Client: The site on Mycobacterium tuberculosis thymidylate kinase mixes greasy helical surfaces with acidic and basic side chains. How does a binder cover the first without stranding the second away from water? I start from a 70-residue minibinder.

Target: MLIAIEGVDGAGKRTLVEKLSGAFRAAGRSVATLAFPRYGQSVAADIAAEALHGEHGDLASSVYAMATLFALDRAGAVHTIQGLCRGYDVVILDRYVASNAAYSAARLHENAAGKAAAWVQRIEFARLGLPKPDWQVLLAVSAELAGERSRGRAQRDPGRARDNYERDAELQQRTGAVYAELAAQGWGGRWLVVGADVDPGRLAATLAPPDVPS

Starting binder: NAQEEELERLLTKAYFRLHKKAKRKLKEERLAAGLGNKGEEEDRRKLKAFMKTVAKMLKFAYEELKIELQ

Predicted starting complex, target first:
Amino acid sequence: MLIAIEGVDGAGKRTLVEKLSGAFRAAGRSVATLAFPRYGQSVAADIAAEALHGEHGDLASSVYAMATLFALDRAGAVHTIQGLCRGYDVVILDRYVASNAAYSAARLHENAAGKAAAWVQRIEFARLGLPKPDWQVLLAVSAELAGERSRGRAQRDPGRARDNYERDAELQQRTGAVYAELAAQGWGGRWLVVGADVDPGRLAATLAPPDVPS
Amino acid sequence: NAQEEELERLLTKAYFRLHKKAKRKLKEERLAAGLGNKGEEEDRRKLKAFMKTVAKMLKFAYEELKIELQ
């Protein structure tokens, strides 16, 4: 089973991934996790990160060039994802294809039915052959609250300096709105929308119901 | 049109930045493994294969975008 965890920067996705992994393992399931972008591992992800911090000239000014770099990062991981899905009961991705759709559409001031979200679906799922997730879980928090958590973390930990996307509060708000639309429309498959206080045991049971004889 | 030309320019920039960074990363990994100059030909072969894949994927991305802009 392939599950993608989605949400704006500062939404608490890493904590949810950890709690959900624990809940699946407590139910006797093997779990693997992978985070995107693969910073430090993928040349495409690293160039995208550098561009978002002001490097590589005007590269970050192109929404589609940046979306392509993030797609190349995931394309480089297709074999890894497929191998994990064969070897583990549950594979949890901390960000996946929907992140590219949400952020790209938000940067272009489009909604989820716009050209960028359609392009991402065609390039990543169809042309690049990335597997569609069985579930996409949106961790929905207000963009304002997510921004406060991100700013507070950066001030308390100087090594956590925010990039251009993280510093753009209006972008985070528009991205959150696009995520909600993607979930409502079933973009790329099934979605669940949860808050930060979701019970991880109930969530795990919803995503992968126990196999019980009737 | 001007939008297509700007995208082609920036994707070309991405291609050369990928090349430069992949070449540097391969060199750093070779030196960290203690190979010095012995692994240079294998690095060139790995880099060529990687850049062929990058070029193919950038072509796919550009072709799909042209469909959306019509």

Consultant: We can compare each candidate with the incumbent, the best design so far, whose edits carry forward. All structures and outcomes here are computed, and none has been checked by experiment.

Client: What happens with L10S, K13D and E68Y?

Consultant: The candidate ranks worse. In binder helix 1, serine only grazes the target where L10 rests against D58 and S62, and D13 turns a salt bridge with target D58 into a meeting of like charges. In helix 2, Y68 lies against target K115 and A118 but gives up the bridge to R122. Any of these could contribute.

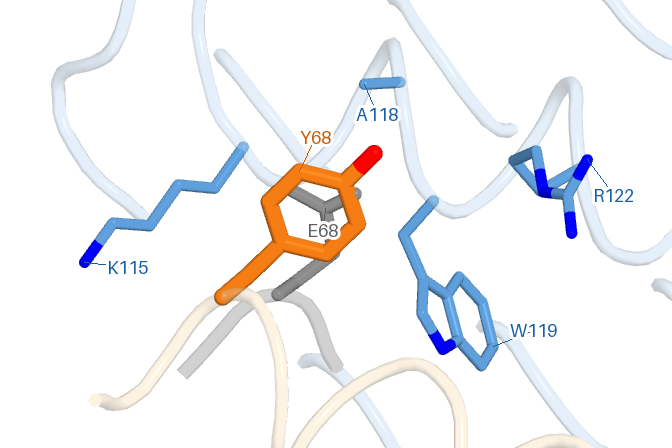
E68Y beside target K115, A118, W119 and R122, with the old side chain gray, the new one orange and target residues blue. Each close-up shows one of several predicted models, with close polar atoms joined by dashes; the text follows the consensus of the predictions, so the two can differ.

Client: And M57N, E63F and E68D, all in helix 2?

Consultant: This ranks far better and becomes the incumbent. N57 still meets target L72 and L128 but leaves A75, F63 forfeits a salt bridge to target R127, and the shorter D68 preserves the bridge to R122. These contacts do not explain so large a gain.

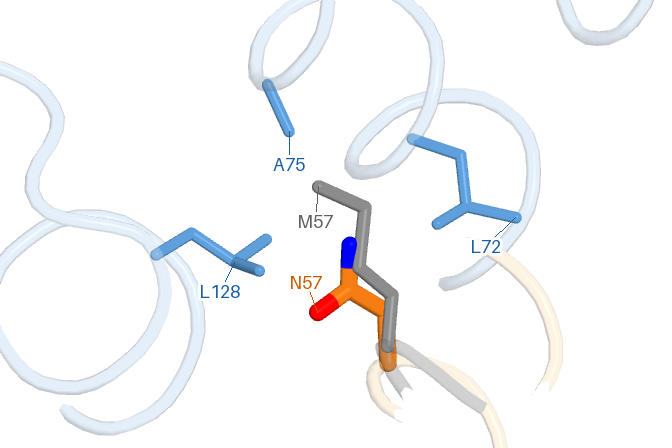
M57N with target L72, A75 and L128.

Client: What about L11F, K13I and K25L?

Consultant: They are predicted to destabilize the complex greatly. F11 adds target Y64 to its neighbors A65 and T68. However, I13 swaps the salt bridge with target D58 for contact with L59, and L25 cannot hydrogen-bond to the target's Q41 backbone. The added nonpolar contact may not repay the lost polar bonds.

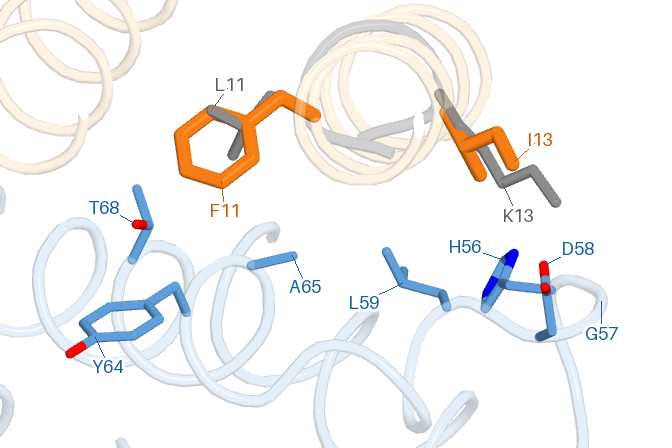
L11F and K13I with target D58, L59, Y64, A65 and T68.

Client: How do R17L and N57Q fare?

Consultant: They rank better, and both carry forward. L17 loses arginine's hydrogen bond to target H56 but stays against that ring and reaches I47, a natural partner for leucine. Binder K13 now bonds to the H56 backbone instead of pairing with D58. Q57 keeps target L72 and L128. Neither edit can take sole credit.

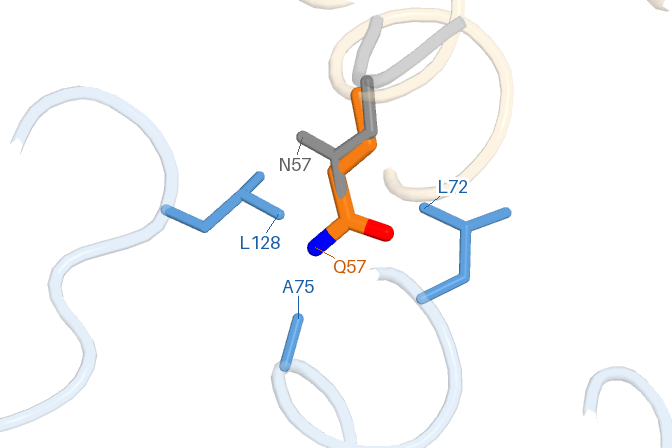
N57Q with target L72, A75 and L128.

Client: Suppose the edits are L7A, L18W, A61K and E64L.

Consultant: That ranks far worse, with no reliable placement of the binder. In the incumbent, L7 covers target Y64 and A65, L18 meets V43, A44 and I47, A61 sits against T68 and W119, and E64 pairs with R122 and R127. Crowding and lost charge pairing are plausible causes.

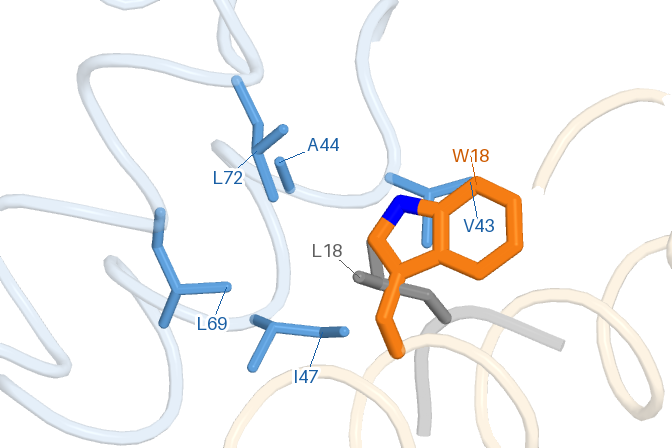
L18W with target V43, A44, I47, L69 and L72.

Client: What do K25L and A61Y do?

Consultant: A large destabilization is predicted. L25 again drops the bond to target Q41. Y61 spreads across target T68, A71, L72, W119, I123 and L128, but the backbone hydrogen bond to W119 disappears, and binder Q57 leaves L128. The ring may wedge the helices apart despite touching more.

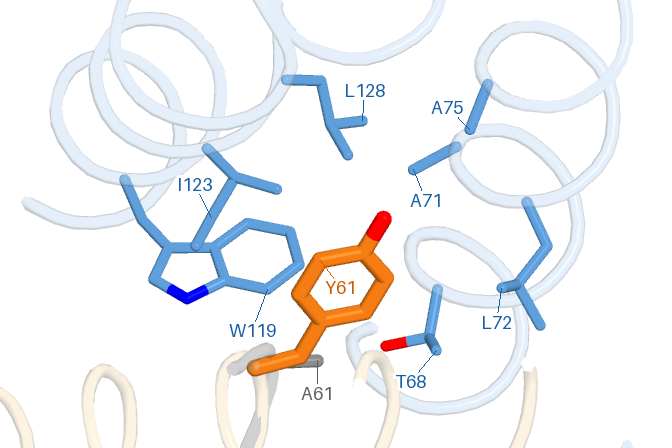
A61Y among target T68, A71, L72, W119, I123 and L128.

Client: And K13N, L18E, A61I and L65M?

Consultant: The candidate ranks far worse, and its pose is too uncertain to read. The edits disturb the incumbent's contacts with target H56, I47, T68, Y64 and W119. One suspect is E18, which puts a charge where leucine faces a nonpolar patch.

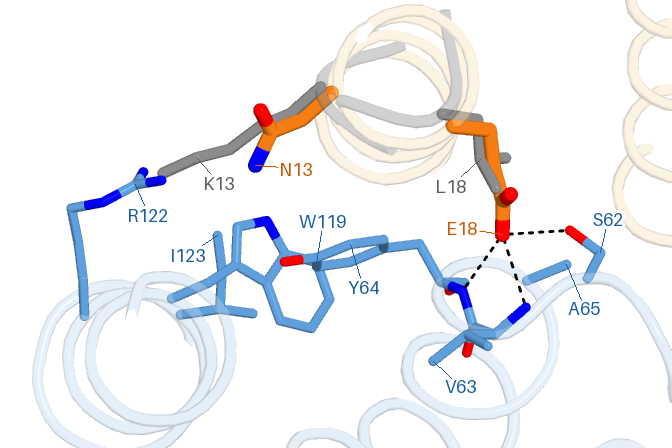
L18E and K13N, with the old binder overlaid on the new pose and target S62, Y64, W119 and R122 drawn.

Client: What about L17T with K21I?

Consultant: The pair ranks far worse and yields no trustworthy pose. Threonine offers less hydrocarbon than L17 to target I47 and H56, while isoleucine cannot replace K21's salt bridge to target E50. Both also branch close to the backbone, which may weaken helix 1.

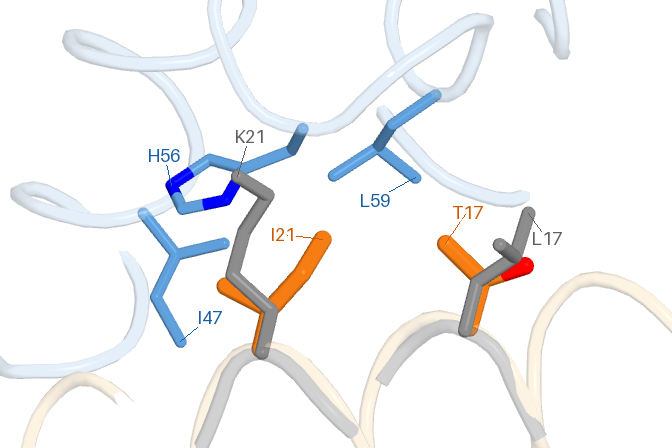
K21I and L17T near target I47, H56 and L59, with the old binder overlaid on the new pose.

Client: How about L7F, L11T, A61V and L69Y?

Consultant: These are predicted to destabilize the complex. F7 retains target Y64 and A65, V61 keeps alanine's contacts and adds I123, and Y69 only brushes Y64 and K115. The visible loss is at binder position 11, where threonine no longer holds target T68, though valine's bulk could also matter.

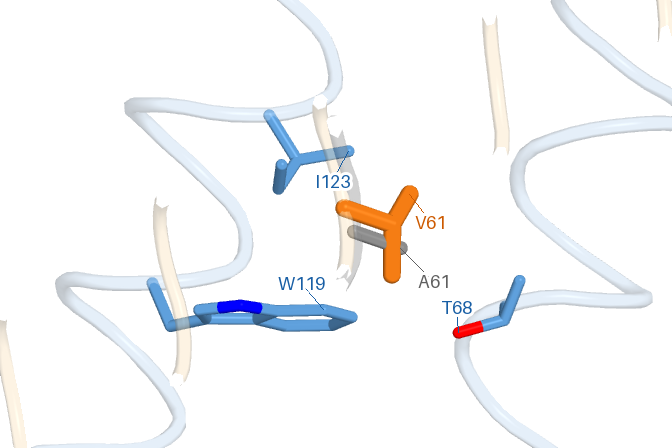
A61V with target T68, W119 and I123.

Client: What follows from L18I, F60W, L65A and D68A?

Consultant: Together they are predicted to stabilize the complex, making a new incumbent. I18 keeps only target I47, while the broader W60 extends from R127 to L128. Binder A65 leaves target W119, and A68 loses the R122 bridge but settles against Y64 and K115. Binder L69 also reaches Y64, so smaller side chains may let this end of helix 2 sit closer.

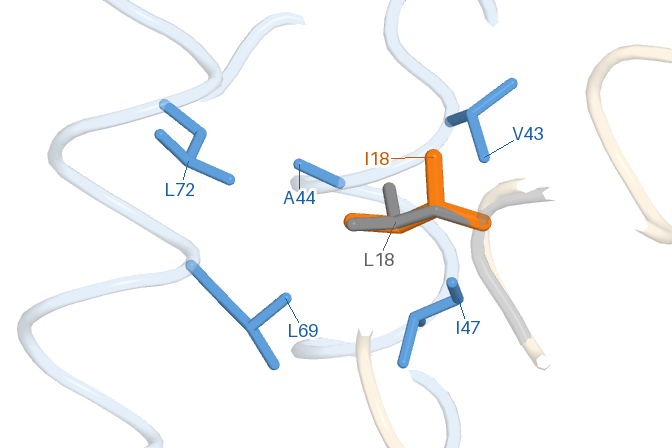
L18I with target V43, A44, I47, L69 and L72.

Client: And K25D, W60E and L69I?

Consultant: The ranking hardly moves, so the incumbent stays. D25 loses the bond to target Q41, E60 keeps R127 without L128, and I69 only skims Y64. Binder K21 switches its salt bridge from target E50 to D46. An acid beside R127 may offset the losses, and the Q41 bond looks dispensable.

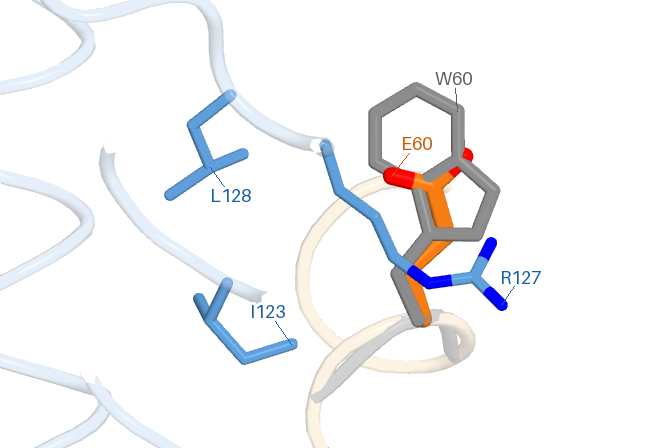
W60E with target I123, R127 and L128.

Client: What of Q3E, E6R, W60I and F63D?

Consultant: They rank about level with the incumbent and are not kept. R6 replaces repulsion from target D58 with a salt bridge and bonds to S61, but binder R9 loses its own D58 bridge, so the changes may cancel. I60 touches only target R127, and neither E3 nor D63 makes lasting contact.

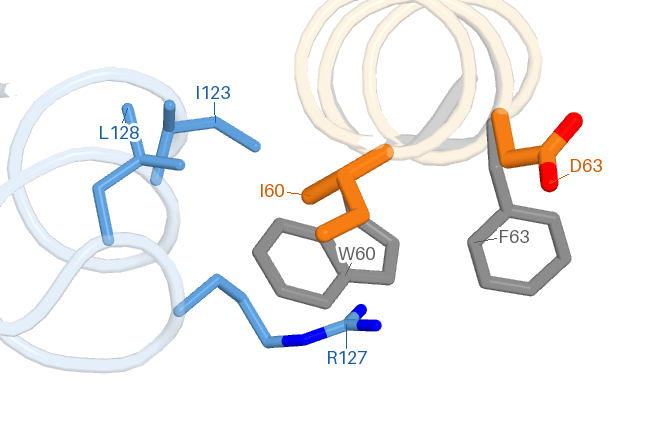
W60I and F63D with target I123, R127 and L128.

Client: How do L11F, K13N, L17Y and K25H compare?

Consultant: They rank far worse, with no dependable pose. In the incumbent, these positions meet target A65, T68, H56, I47 and Q41. Rings may fit poorly where the leucines sit. L11F and K13N each recur from other losing candidates, but neither appears alone.

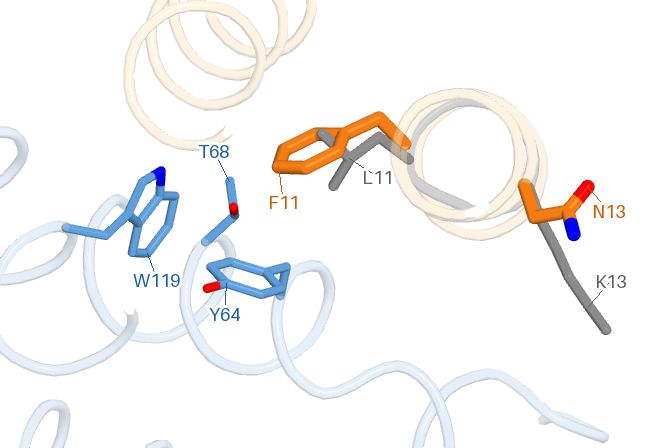
L11F and K13N, with the old binder overlaid on the new pose and target Y64, T68 and W119 drawn.

Client: Take L7I, K21I, A61Y and Q70D.

Consultant: The prediction is strong destabilization, with the new contacts unresolved. K21I removes the charge that pairs with target E50, and A61Y again forces bulk toward T68 and W119. The incumbent's L7 contact with target Y64 and Q70 backbone bond to K115 may suffer too.

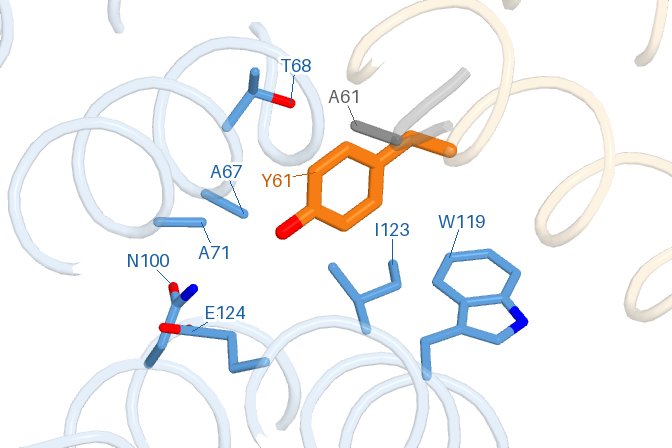
A61Y with target A67, T68, A71, W119 and I123.

Client: What about R9G, L10V and W60E?

Consultant: Predicted stability is about unchanged, and the incumbent holds. G9 gives up the bridge to target D58, but binder K13 takes it over. V10 remains nonpolar against target L59, S62 and A65, and E60 again keeps R127. D58 seems to accept different basic partners.

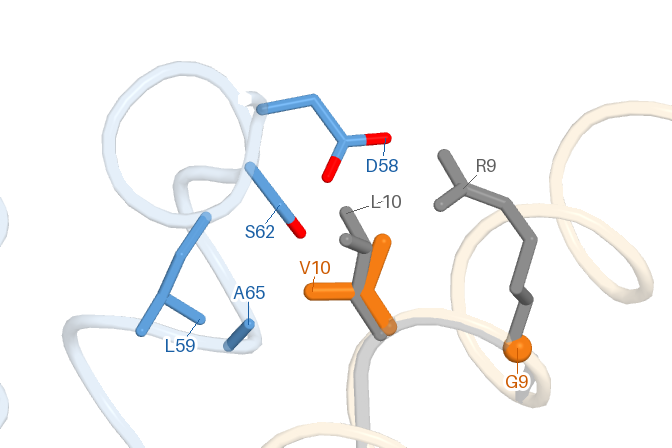
L10V and R9G with target D58, L59, S62 and A65.

Client: And K21L, K25H and W60Y?

Consultant: This ranks slightly worse. L21 covers target V43 and I47 as lysine's stem does, but lacks the E50 bridge. H25 loses target Q41, Y60 loses L128, and binder E64 no longer pairs with R127. The mild cost suggests that nonpolar contact is much of K21's job.

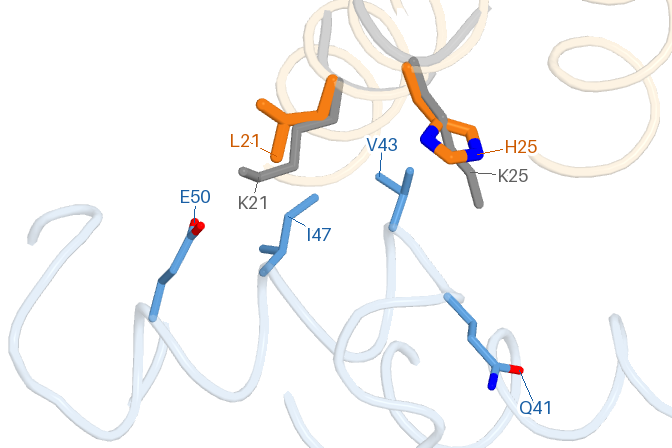
K21L and K25H with target Q41, V43, I47 and E50.

Client: What do A14I, K38G and F63E bring?

Consultant: They leave the ranking essentially where it is and are not adopted. I14 reaches target L59, A65 and L69, where alanine makes scant contact, and E63 bridges to R127. Position 38 stays off the interface. Binder L11, A65 and A68 each shed contact, perhaps balancing the gains.

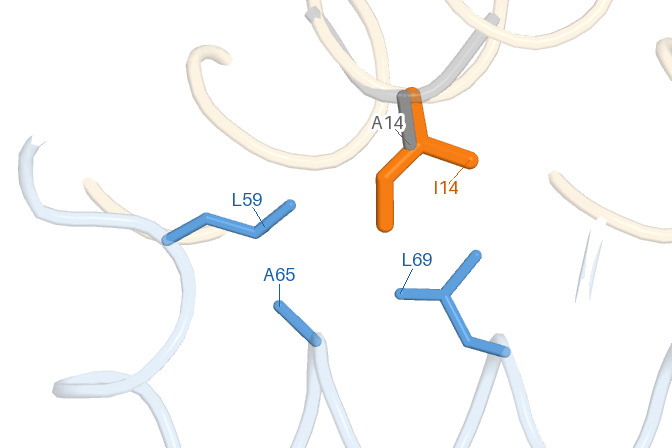
A14I with target L59, A65 and L69.

Client: Suppose it is R9Y, I18Y, V54M and A61W.

Consultant: That candidate ranks far worse. Y9 loses the bridge to target D58, while Y18 adds V43 and A44 and M54 leans on L72. W61 touches a wide area but loses the backbone bond to target W119, and binder Q57 and L58 come off L72. As with tyrosine, bulk here probably displaces its neighbors.

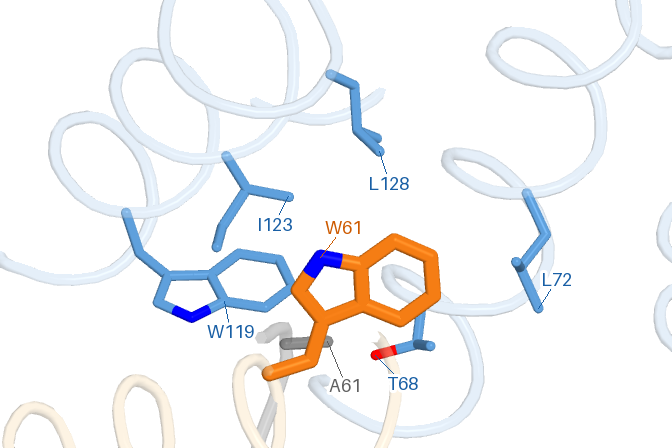
A61W among target T68, L72, W119, I123 and L128.

Client: And N37D with F63E?

Consultant: No real change in stability is predicted. Position 37 has no lasting target contact either way, and E63, like phenylalanine, only grazes target R127. A salt bridge from this position seems neither reliable nor necessary.

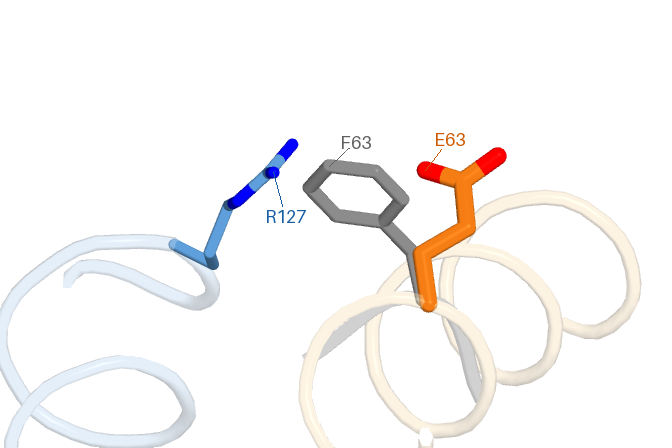
F63E with target R127.

Client: Which design ranks best overall, and what does this target want?

Consultant: The incumbent, carrying R17L, L18I, M57Q, F60W, E63F, L65A and E68A, ranks far better than the start and has a confidently predicted interface.

Its sequence is: NAQEEELERLLTKAYFLIHKKAKRKLKEERLAAGLGNKGEEEDRRKLKAFMKTVAKQLKWAYFEAKIALQ

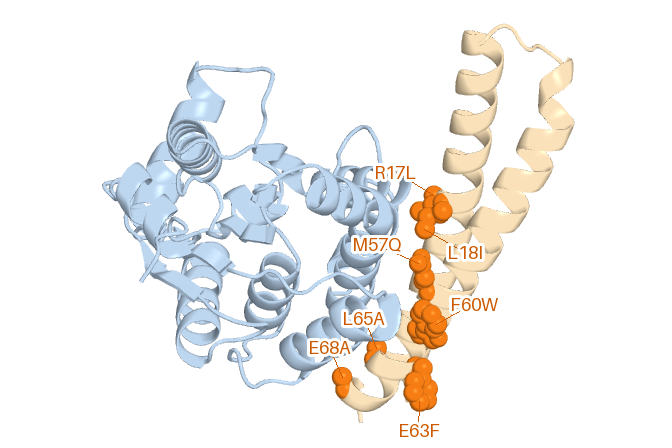
The final complex, with the target pale blue, the binder pale orange and side chains that differ from the start as orange spheres.

Consultant: Because the edits come in groups, lessons about single positions are inferences. Along helix 1, the predictions favor medium-sized aliphatic side chains: L7 and L11 against target Y64, A65 and T68, leucine or valine at 10 against L59, and L17 and I18 around I47. They also favor lysine at binder 13, near target H56 and D58, and at 21, where its stem covers nonpolar surface and its tip reaches an acid.

Along helix 2, they favor Q57 and L58 against target L72, E64 between target R122 and R127, and alanines at binder 65 and 68 beside target Y64. The most consistent signal is to keep binder A61 small against target T68 and W119, since every candidate that enlarges it ranks worse. Binder positions 9, 60 and 63 look more forgiving.

The predictions argue against acids at binder 13 and 18, aromatic rings at 11 and 18, and isoleucine at 21. They favor side chains that let both helices sit together on the target over ones that add local contact at their neighbors' expense.